A nanobody against an actinomycete PqqD family protein

A glutamate stood out at this site, a charged side chain on a helix otherwise offering mostly leucine, alanine and valine. It belonged to the target, a PqqD family protein from Actinomycetota, and the binder was a 114-residue nanobody. The structures and effects on binding described here were computed, so they are plausible estimates and not measurements.

Target sequence: MQGLPTLAAMAAHPAQVPRLDITETDDGLVVFQPETRRVHHLNVTAALIFELCTGANSDEQIVALVQQAFGLDEAPTAEVATVMASLRAEQLIA

Starting nanobody: QVQLVESGGGLVQVGGSLRLSCVVSGSIYIIISLGWYRQAPGKRREMVADIYLSGKTDYAGSVKGRFTISRDNAKKTSYLQMNNVKPEDTGVYYCRLLYSGDYWGQGTQVTVSS

Predicted complex (target, then binder):
Amino acid sequence: MQGLPTLAAMAAHPAQVPRLDITETDDGLVVFQPETRRVHHLNVTAALIFELCTGANSDEQIVALVQQAFGLDEAPTAEVATVMASLRAEQLIA
Amino acid sequence: QVQLVESGGGLVQVGGSLRLSCVVSGSIYIIISLGWYRQAPGKRREMVADIYLSGKTDYAGSVKGRFTISRDNAKKTSYLQMNNVKPEDTGVYYCRLLYSGDYWGQGTQVTVSS
Repeated sequence: MQGLPTLAAMAAHPAQVPRLDITETDDGLVVFQPETRRVHHLNVTAALIFELCTGANSDEQIVALVQQAFGLDEAPTAEVATVMASLRAEQLIA
Repeated sequence: QVQLVESGGGLVQVGGSLRLSCVVSGSIYIIISLGWYRQAPGKRREMVADIYLSGKTDYAGSVKGRFTISRDNAKKTSYLQMNNVKPEDTGVYYCRLLYSGDYWGQGTQVTVSS
């Protein structure tokens, strides 16, 4: 499978869904999704994870970047996984 | 498009002070770290200071106690306060931004004269 990622590798590169309206706030982001008419308030941690969901980063890369951002001694794998599950459930990333 | 704009470089006398600024612009909201690196002629580029989103800082041993890095998240700006400068501090100072990848400024020259 040279040059083509596997299905699992493609699924492990999360990306923001298109056509979201994003507004910066003092403590994170407000994301409006016109298709569902929902407003989402993302705190700094969730906003960082959401911003890193570009389609170019694996889950592991996102965990490492979050760890660096907050200067954590241990990788925040469980917290990132929880936030990403919430973002998926709210249809903000795929 | 992300751009880093450095300012504050120049000529400074030994024992003097200088403040460098780096303003980040573009479609980036949250910046993981902002830092300063430097390169003297014929030398490798070396880390000087980093400041993370949390406020945690790291310094090269050669500048600790003399230089202070800070950031203003609302202005997406980092500052490097250089006190008690020495001849070995001479070099081109580069602003570095860590986000999903590395971004670098064009560099600003600092020259310490005796």

Numbering runs sequentially along each chain, without an antibody scheme. In the starting model, the binder's CDR1 met the target's Glu51 and nearby hydrophobic residues, CDR2 lay along Gln68 to Phe70, and CDR3 reached Glu51 and Asn57. Each variant was built on the best design so far, called the reference, and compared with it. Substitutions were always in the binder.

Tyr99 to Arg, in CDR3, was inferior by the score. The tyrosine had rested against the target's Glu51 and hydrogen-bonded to its backbone. Arginine touched Glu51 and Leu52 of the target but made neither that bond nor a salt bridge, so its charge probably went uncompensated.

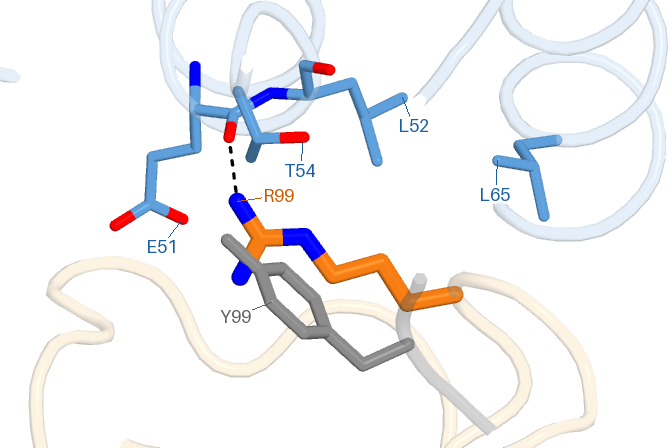
Tyr99 to Arg, with the old side chain gray, the new one orange, and target Glu51, Leu52, Thr54 and Leu65 blue. Each close-up shows one of several predicted models, with close polar atoms joined by dashes; some don't hold up in repeat predictions, and the text doesn't count them.

Ile30 to Met with Leu53 to Phe also scored as inferior. Ile30 had lain against the target's Ala47 and Leu48, and Leu53 against Ala69 and Phe70. The variant could not be placed reliably. Both replacements were hydrophobic, so shape may have been the difficulty.

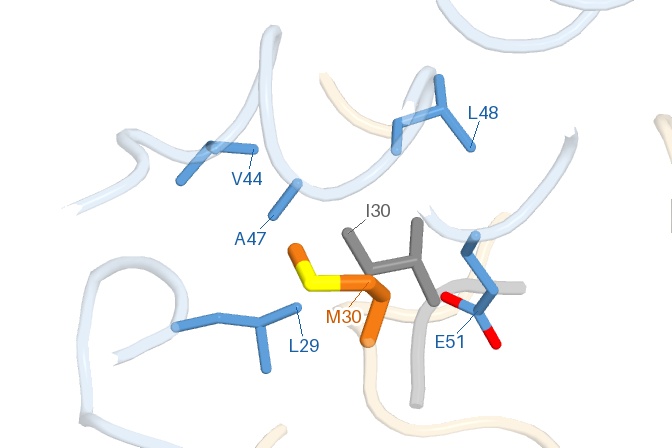
Ile30 to Met beside target Ala47, Leu48 and Glu51.

Tyr52 to Trp with Lys56 to Ile, both in CDR2, left the score about level, and the reference stayed. The larger ring added the target's Leu65 to the existing Gln68 contact, while position 56 went from grazing Gly71 to having no steady partner. CDR1 gained some contacts and lost one, with no net benefit.

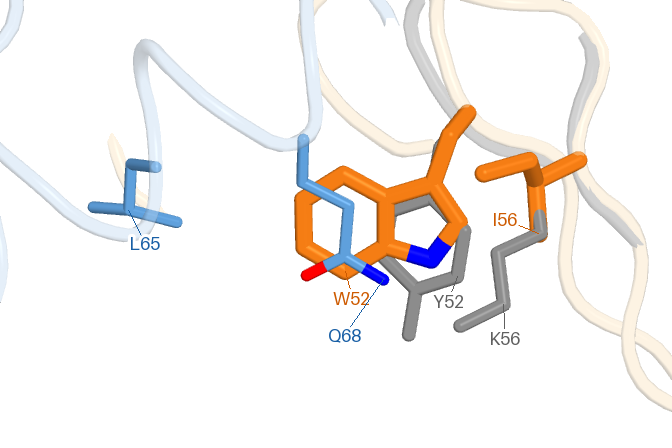
Tyr52 to Trp and Lys56 to Ile near target Leu65 and Gln68, with the old binder laid onto the new pose.

The variant carrying Ile32 to Gln and Ser54 to Phe was inferior, and its pose was uncertain. Ile32 had covered the target's Leu65 and Ala69, a greasy surface for a polar amide. Ser54 had sat against Phe70, its backbone bonded to that of Ala69, where a ring might not fit. Either could have been responsible.

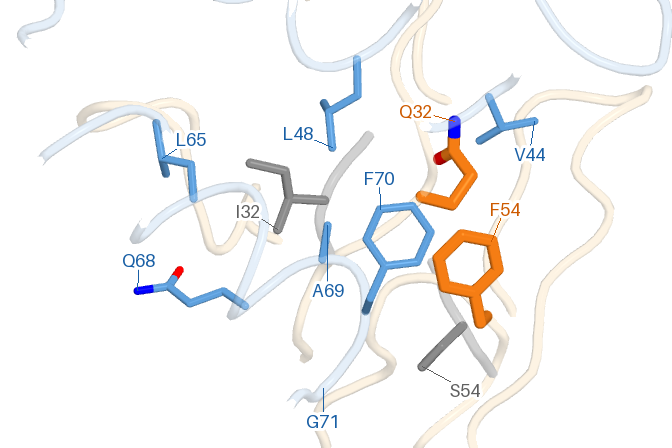
Ile32 to Gln and Ser54 to Phe, laid onto the earlier pose, near target Leu65, Ala69 and Phe70.

Tyr52 to Met together with Leu53 to Asp was far inferior by the score. No dependable pose emerged. Placing a carboxylate where leucine had covered the target's Ala69 and Phe70 seemed the likelier cost, although the ring that had met Gln68 was lost too.

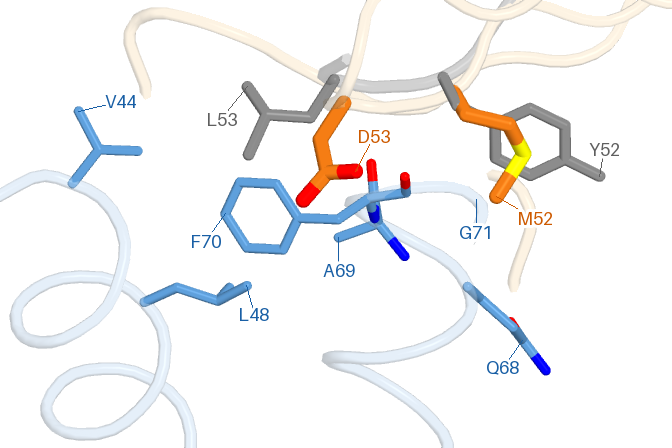
Tyr52 to Met and Leu53 to Asp, laid onto the earlier pose, near target Gln68, Ala69 and Phe70.

Tyr52 to Ile proved superior and became the reference. Where tyrosine had leaned on the target's Gln68, isoleucine only brushed the stretch from Gln68 to Gly71. The contacts did not explain the gain, though a compact branched side chain may have let CDR2 settle more easily.

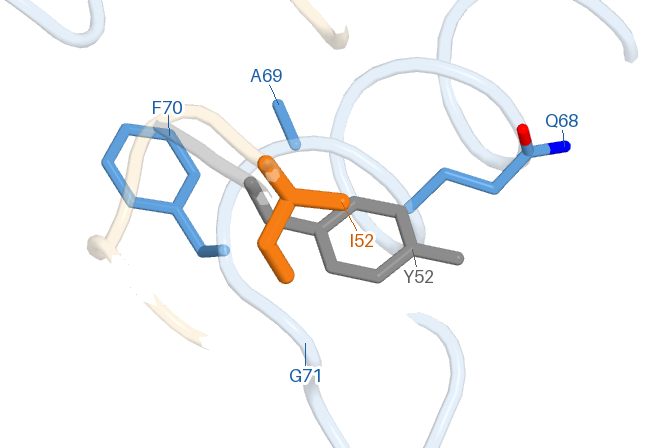
Tyr52 to Ile beside target Gln68, Ala69, Phe70 and Gly71.

Ile32 to Val, in CDR1, scored as far inferior. In the reference, the isoleucine reached the target's Leu48, Leu65, Gln68 and Ala69. With one carbon removed, the nanobody had no convincing placement, suggesting that this reach mattered in these surroundings.

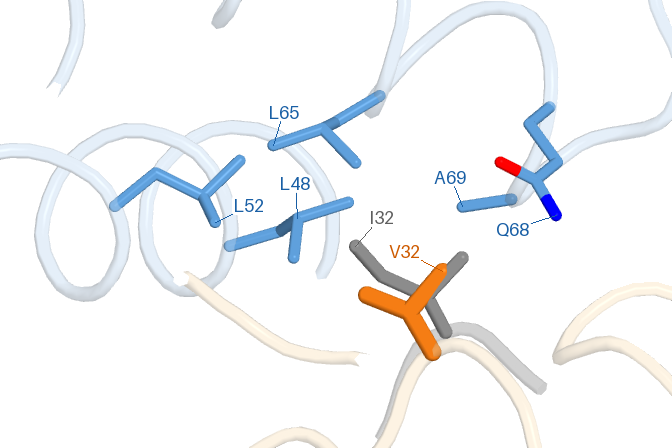
Ile32 to Val among target Leu48, Leu65, Gln68 and Ala69.

Tyr29 to Arg with Ser54 to Ala was superior by the score, and both were carried forward. Arginine kept the tyrosine's contacts with the target's Ile22, Leu29 and Glu51 and added a salt bridge to Glu51, although the Glu24 contact and two CDR1 backbone bonds to Glu51 disappeared. Alanine preserved serine's contacts with Ala69 and Phe70. The charge pair was an attractive explanation, but the two substitutions were not separated.

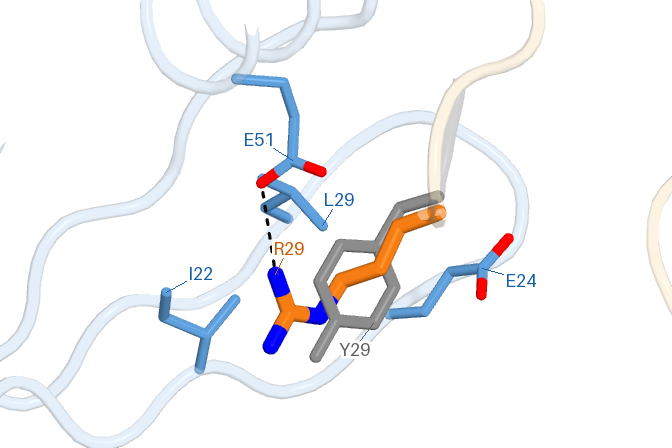
Tyr29 to Arg beside target Ile22, Glu24, Leu29 and Glu51.

Combining Arg29 to Ser with Ser100 to Glu gave a far inferior variant. Its pose was unresolved. Serine was too short to replace the arginine's salt bridge and packing, and position 100, previously just skimming the target's Leu52, Asn57 and Leu65, brought a negative charge toward an already acidic site.

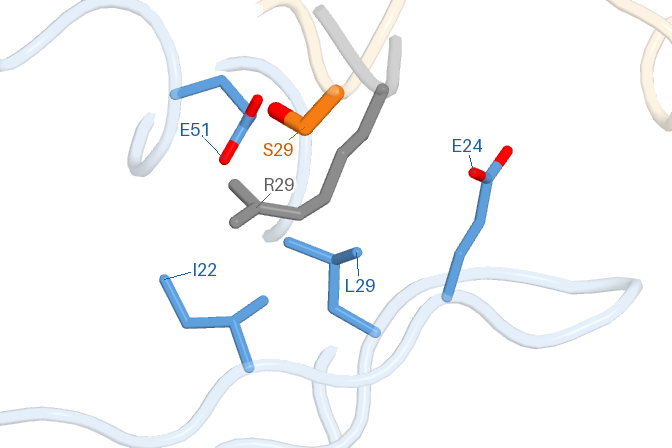
Arg29 to Ser, laid onto the earlier pose, near target Ile22, Glu24, Leu29 and Glu51.

Ile52 to Val with Tyr99 to Ile was far inferior as well. Ile52 had by then been resting on the target's Ala69 and Phe70, and Tyr99 still bonded to the Glu51 backbone. With no trustworthy pose, the loss could not be assigned to either substitution.

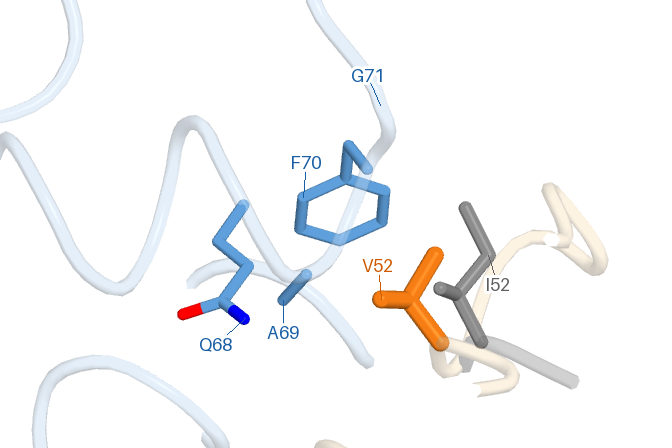
Ile52 to Val beside target Gln68, Ala69, Phe70 and Gly71.

For Ile32 to Tyr with Ile52 to Leu, the score was far inferior. Both isoleucines had touched the target's Ala69, and a bulky ring beside a differently branched neighbor may have crowded it. The placement was too uncertain to confirm this.

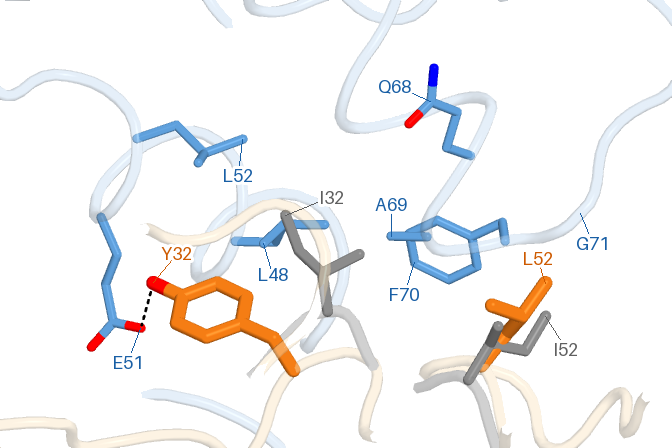
Ile32 to Tyr and Ile52 to Leu near target Leu48, Gln68, Ala69 and Phe70.

Ile32 to Val, repeated on the Arg29 and Ala54 reference, was again far inferior. This time there was a pose to inspect. Valine held the target's Leu48 and Ala69 but let go of Leu65 and Gln68, which plausibly left that helix poorly covered.

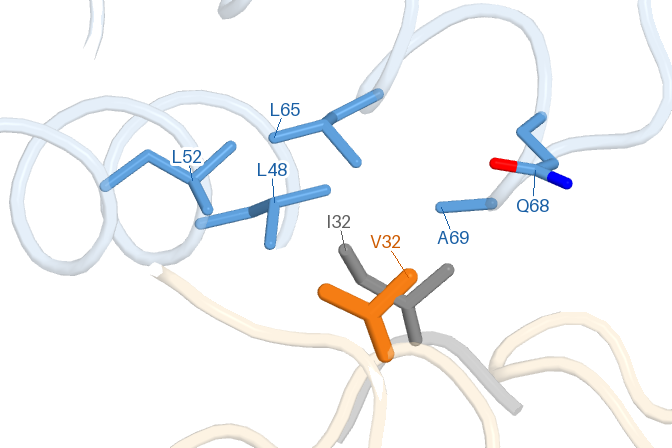
Ile32 to Val with target Leu48, Leu52, Leu65, Gln68 and Ala69.

Arg29 to Lys with Ile30 to Val came out far inferior by the score, with no reliable pose. Lysine kept the charge but lacked the broad guanidinium that had paired with the target's Glu51, and valine offered less surface to Ala47 and Leu48. Chemical similarity was not enough for at least one of them.

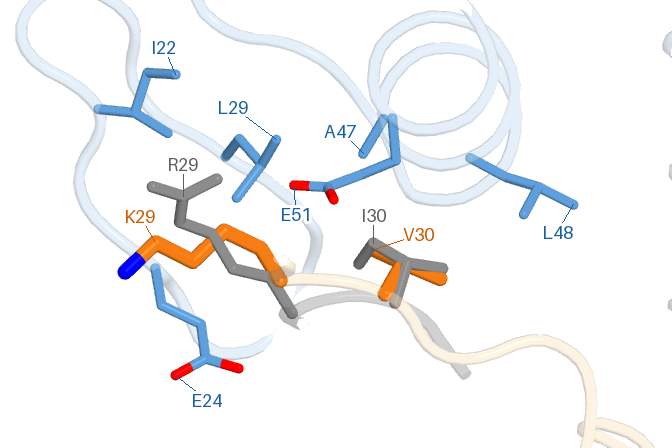
Arg29 to Lys and Ile30 to Val near target Leu29, Ala47, Leu48 and Glu51.

Ile32 to Val with Tyr99 to Ser was superior, and the pair entered the reference. Valine gave up the target's Leu48 but now held Leu65, Gln68 and Ala69. Serine lost the tyrosine's hydrogen bond and only lightly touched Glu51, Leu52 and Leu65. Meanwhile the binder's Arg29 gained a backbone bond to Glu51, and Ser100 settled against the target's Leu52. Since Val32 alone had been far inferior on the same background, Ser99 made the difference, perhaps because removing the ring let the loops reseat. Ser99 was not tested with Ile32.

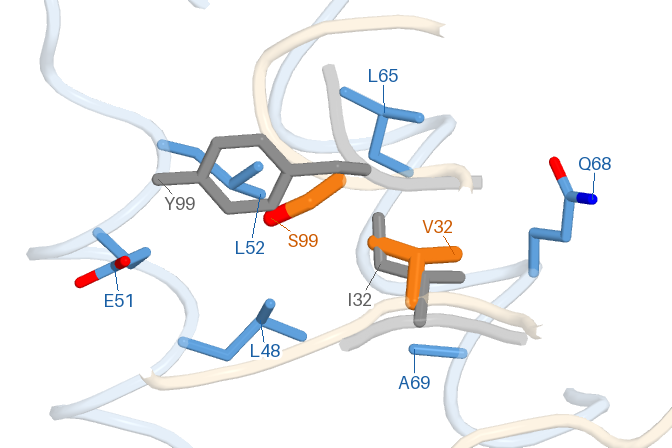
Ile32 to Val and Tyr99 to Ser near target Glu51, Leu52, Leu65, Gln68 and Ala69.

Ile30 to Leu with Ser99 to Gly scored as inferior. Leucine kept the isoleucine's partners and added the target's Leu29, while glycine barely reached its Leu52. Elsewhere, Arg29 lost its backbone bond to Glu51, and Leu53 and Ser100 lost the target's Val44 and Leu52, respectively. The fit appeared to have loosened across all three loops.

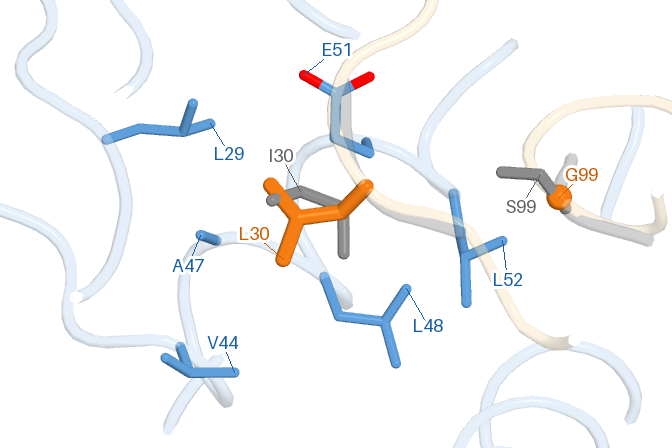
Ile30 to Leu and Ser99 to Gly near target Leu29, Ala47, Leu48, Glu51 and Leu52.

With Arg29 to Tyr and Leu53 to Asn, the score was inferior. Tyrosine retained the packing and the backbone bond to the target's Glu51, but not the salt bridge. Asparagine stayed bonded to the Ala69 backbone while losing Val44 and Phe70. Either the missing charge pair or the reduced hydrophobic cover could have accounted for it.

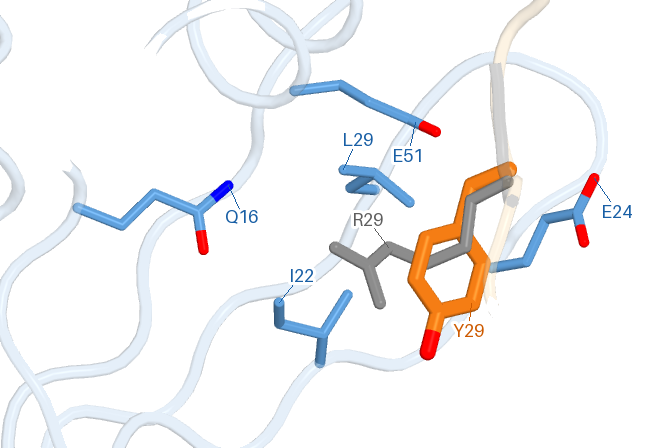
Arg29 to Tyr beside target Ile22, Glu24, Leu29 and Glu51.

Ala54 to Ser with Leu98 to Gln was inferior by the score. Serine made the same contacts as alanine, and glutamine, in CDR3, kept leucine's contact with the target's Leu65 and added a hydrogen bond to Gln68. That bond apparently did not offset the loss of the Arg29 backbone bond to Glu51 and of the Leu53 contact with Val44.

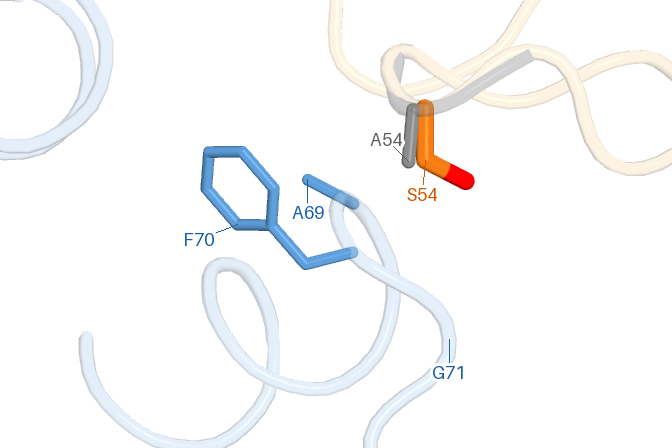
Ala54 to Ser beside target Ala69, Phe70 and Gly71.

Leu98 to Tyr with Ser100 to His produced a far inferior variant. Tyrosine touched the target's Gln68 as well as Leu65, histidine exchanged the target's Leu52 for Thr54, and the binder's Leu53 lost Val44. Two rings in CDR3 may have displaced the nanobody, though these modest shifts did not fully explain so large a drop.

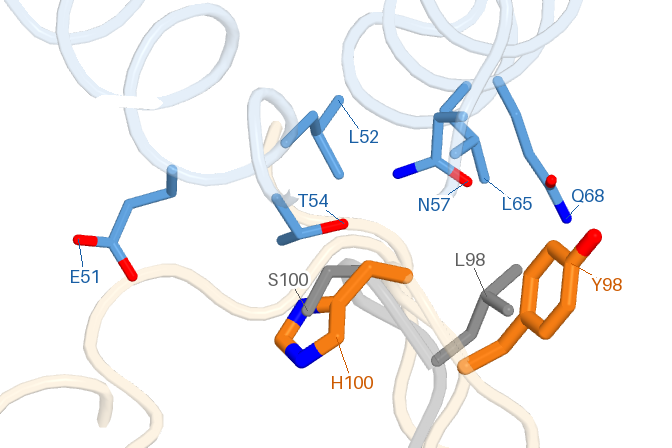
Leu98 to Tyr and Ser100 to His near target Leu52, Thr54, Leu65 and Gln68.

The best design overall carried Arg29, Val32, Ile52, Ala54 and Ser99. It was far superior to the start by the score, and its interface was predicted with confidence.

Final nanobody: QVQLVESGGGLVQVGGSLRLSCVVSGSIRIIVSLGWYRQAPGKRREMVADIILAGKTDYAGSVKGRFTISRDNAKKTSYLQMNNVKPEDTGVYYCRLLSSGDYWGQGTQVTVSS

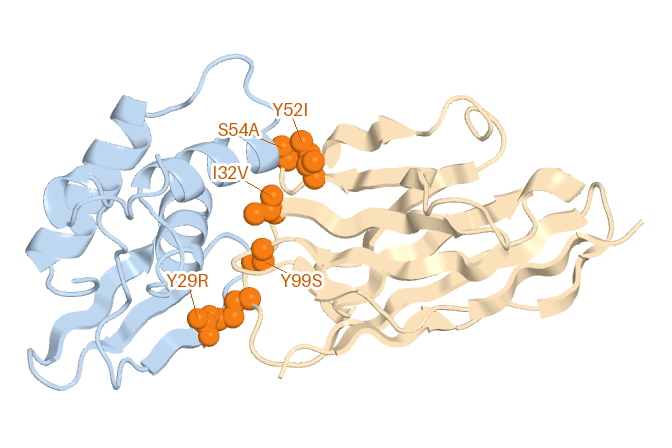
The final complex, with the target pale blue, the binder pale orange, and side chains that differ from the start as orange spheres.

The predictions favored a binder that paired the target's acidic residues with positive charges and covered its helices with aliphatic side chains. Arg29 bridged to the target's Glu51 while lying along Ile22 and Leu29, and the framework's Lys76, never varied, paired with Glu24. Ile30 covered the target's Ala47 and Leu48. In CDR2, the preference was for Ile52 at Ala69, Leu53 across Val44, Ala69 and Phe70, and a small residue at 54, with the backbones of 53 and 54 bonded to Ala69. Position 32 suited a branched hydrophobe able to reach Leu65, with valine favored only alongside Ser99. CDR3 did best with Leu98 at the target's Leu65 and serines at 99 and 100.

The predictions disfavored arginine at 99, and variants with polar residues at 32 or 53, rings at 32, 53, 54, 98 or 100, or an acid at 100. Most of those came in pairs, so the individual warnings remain tentative.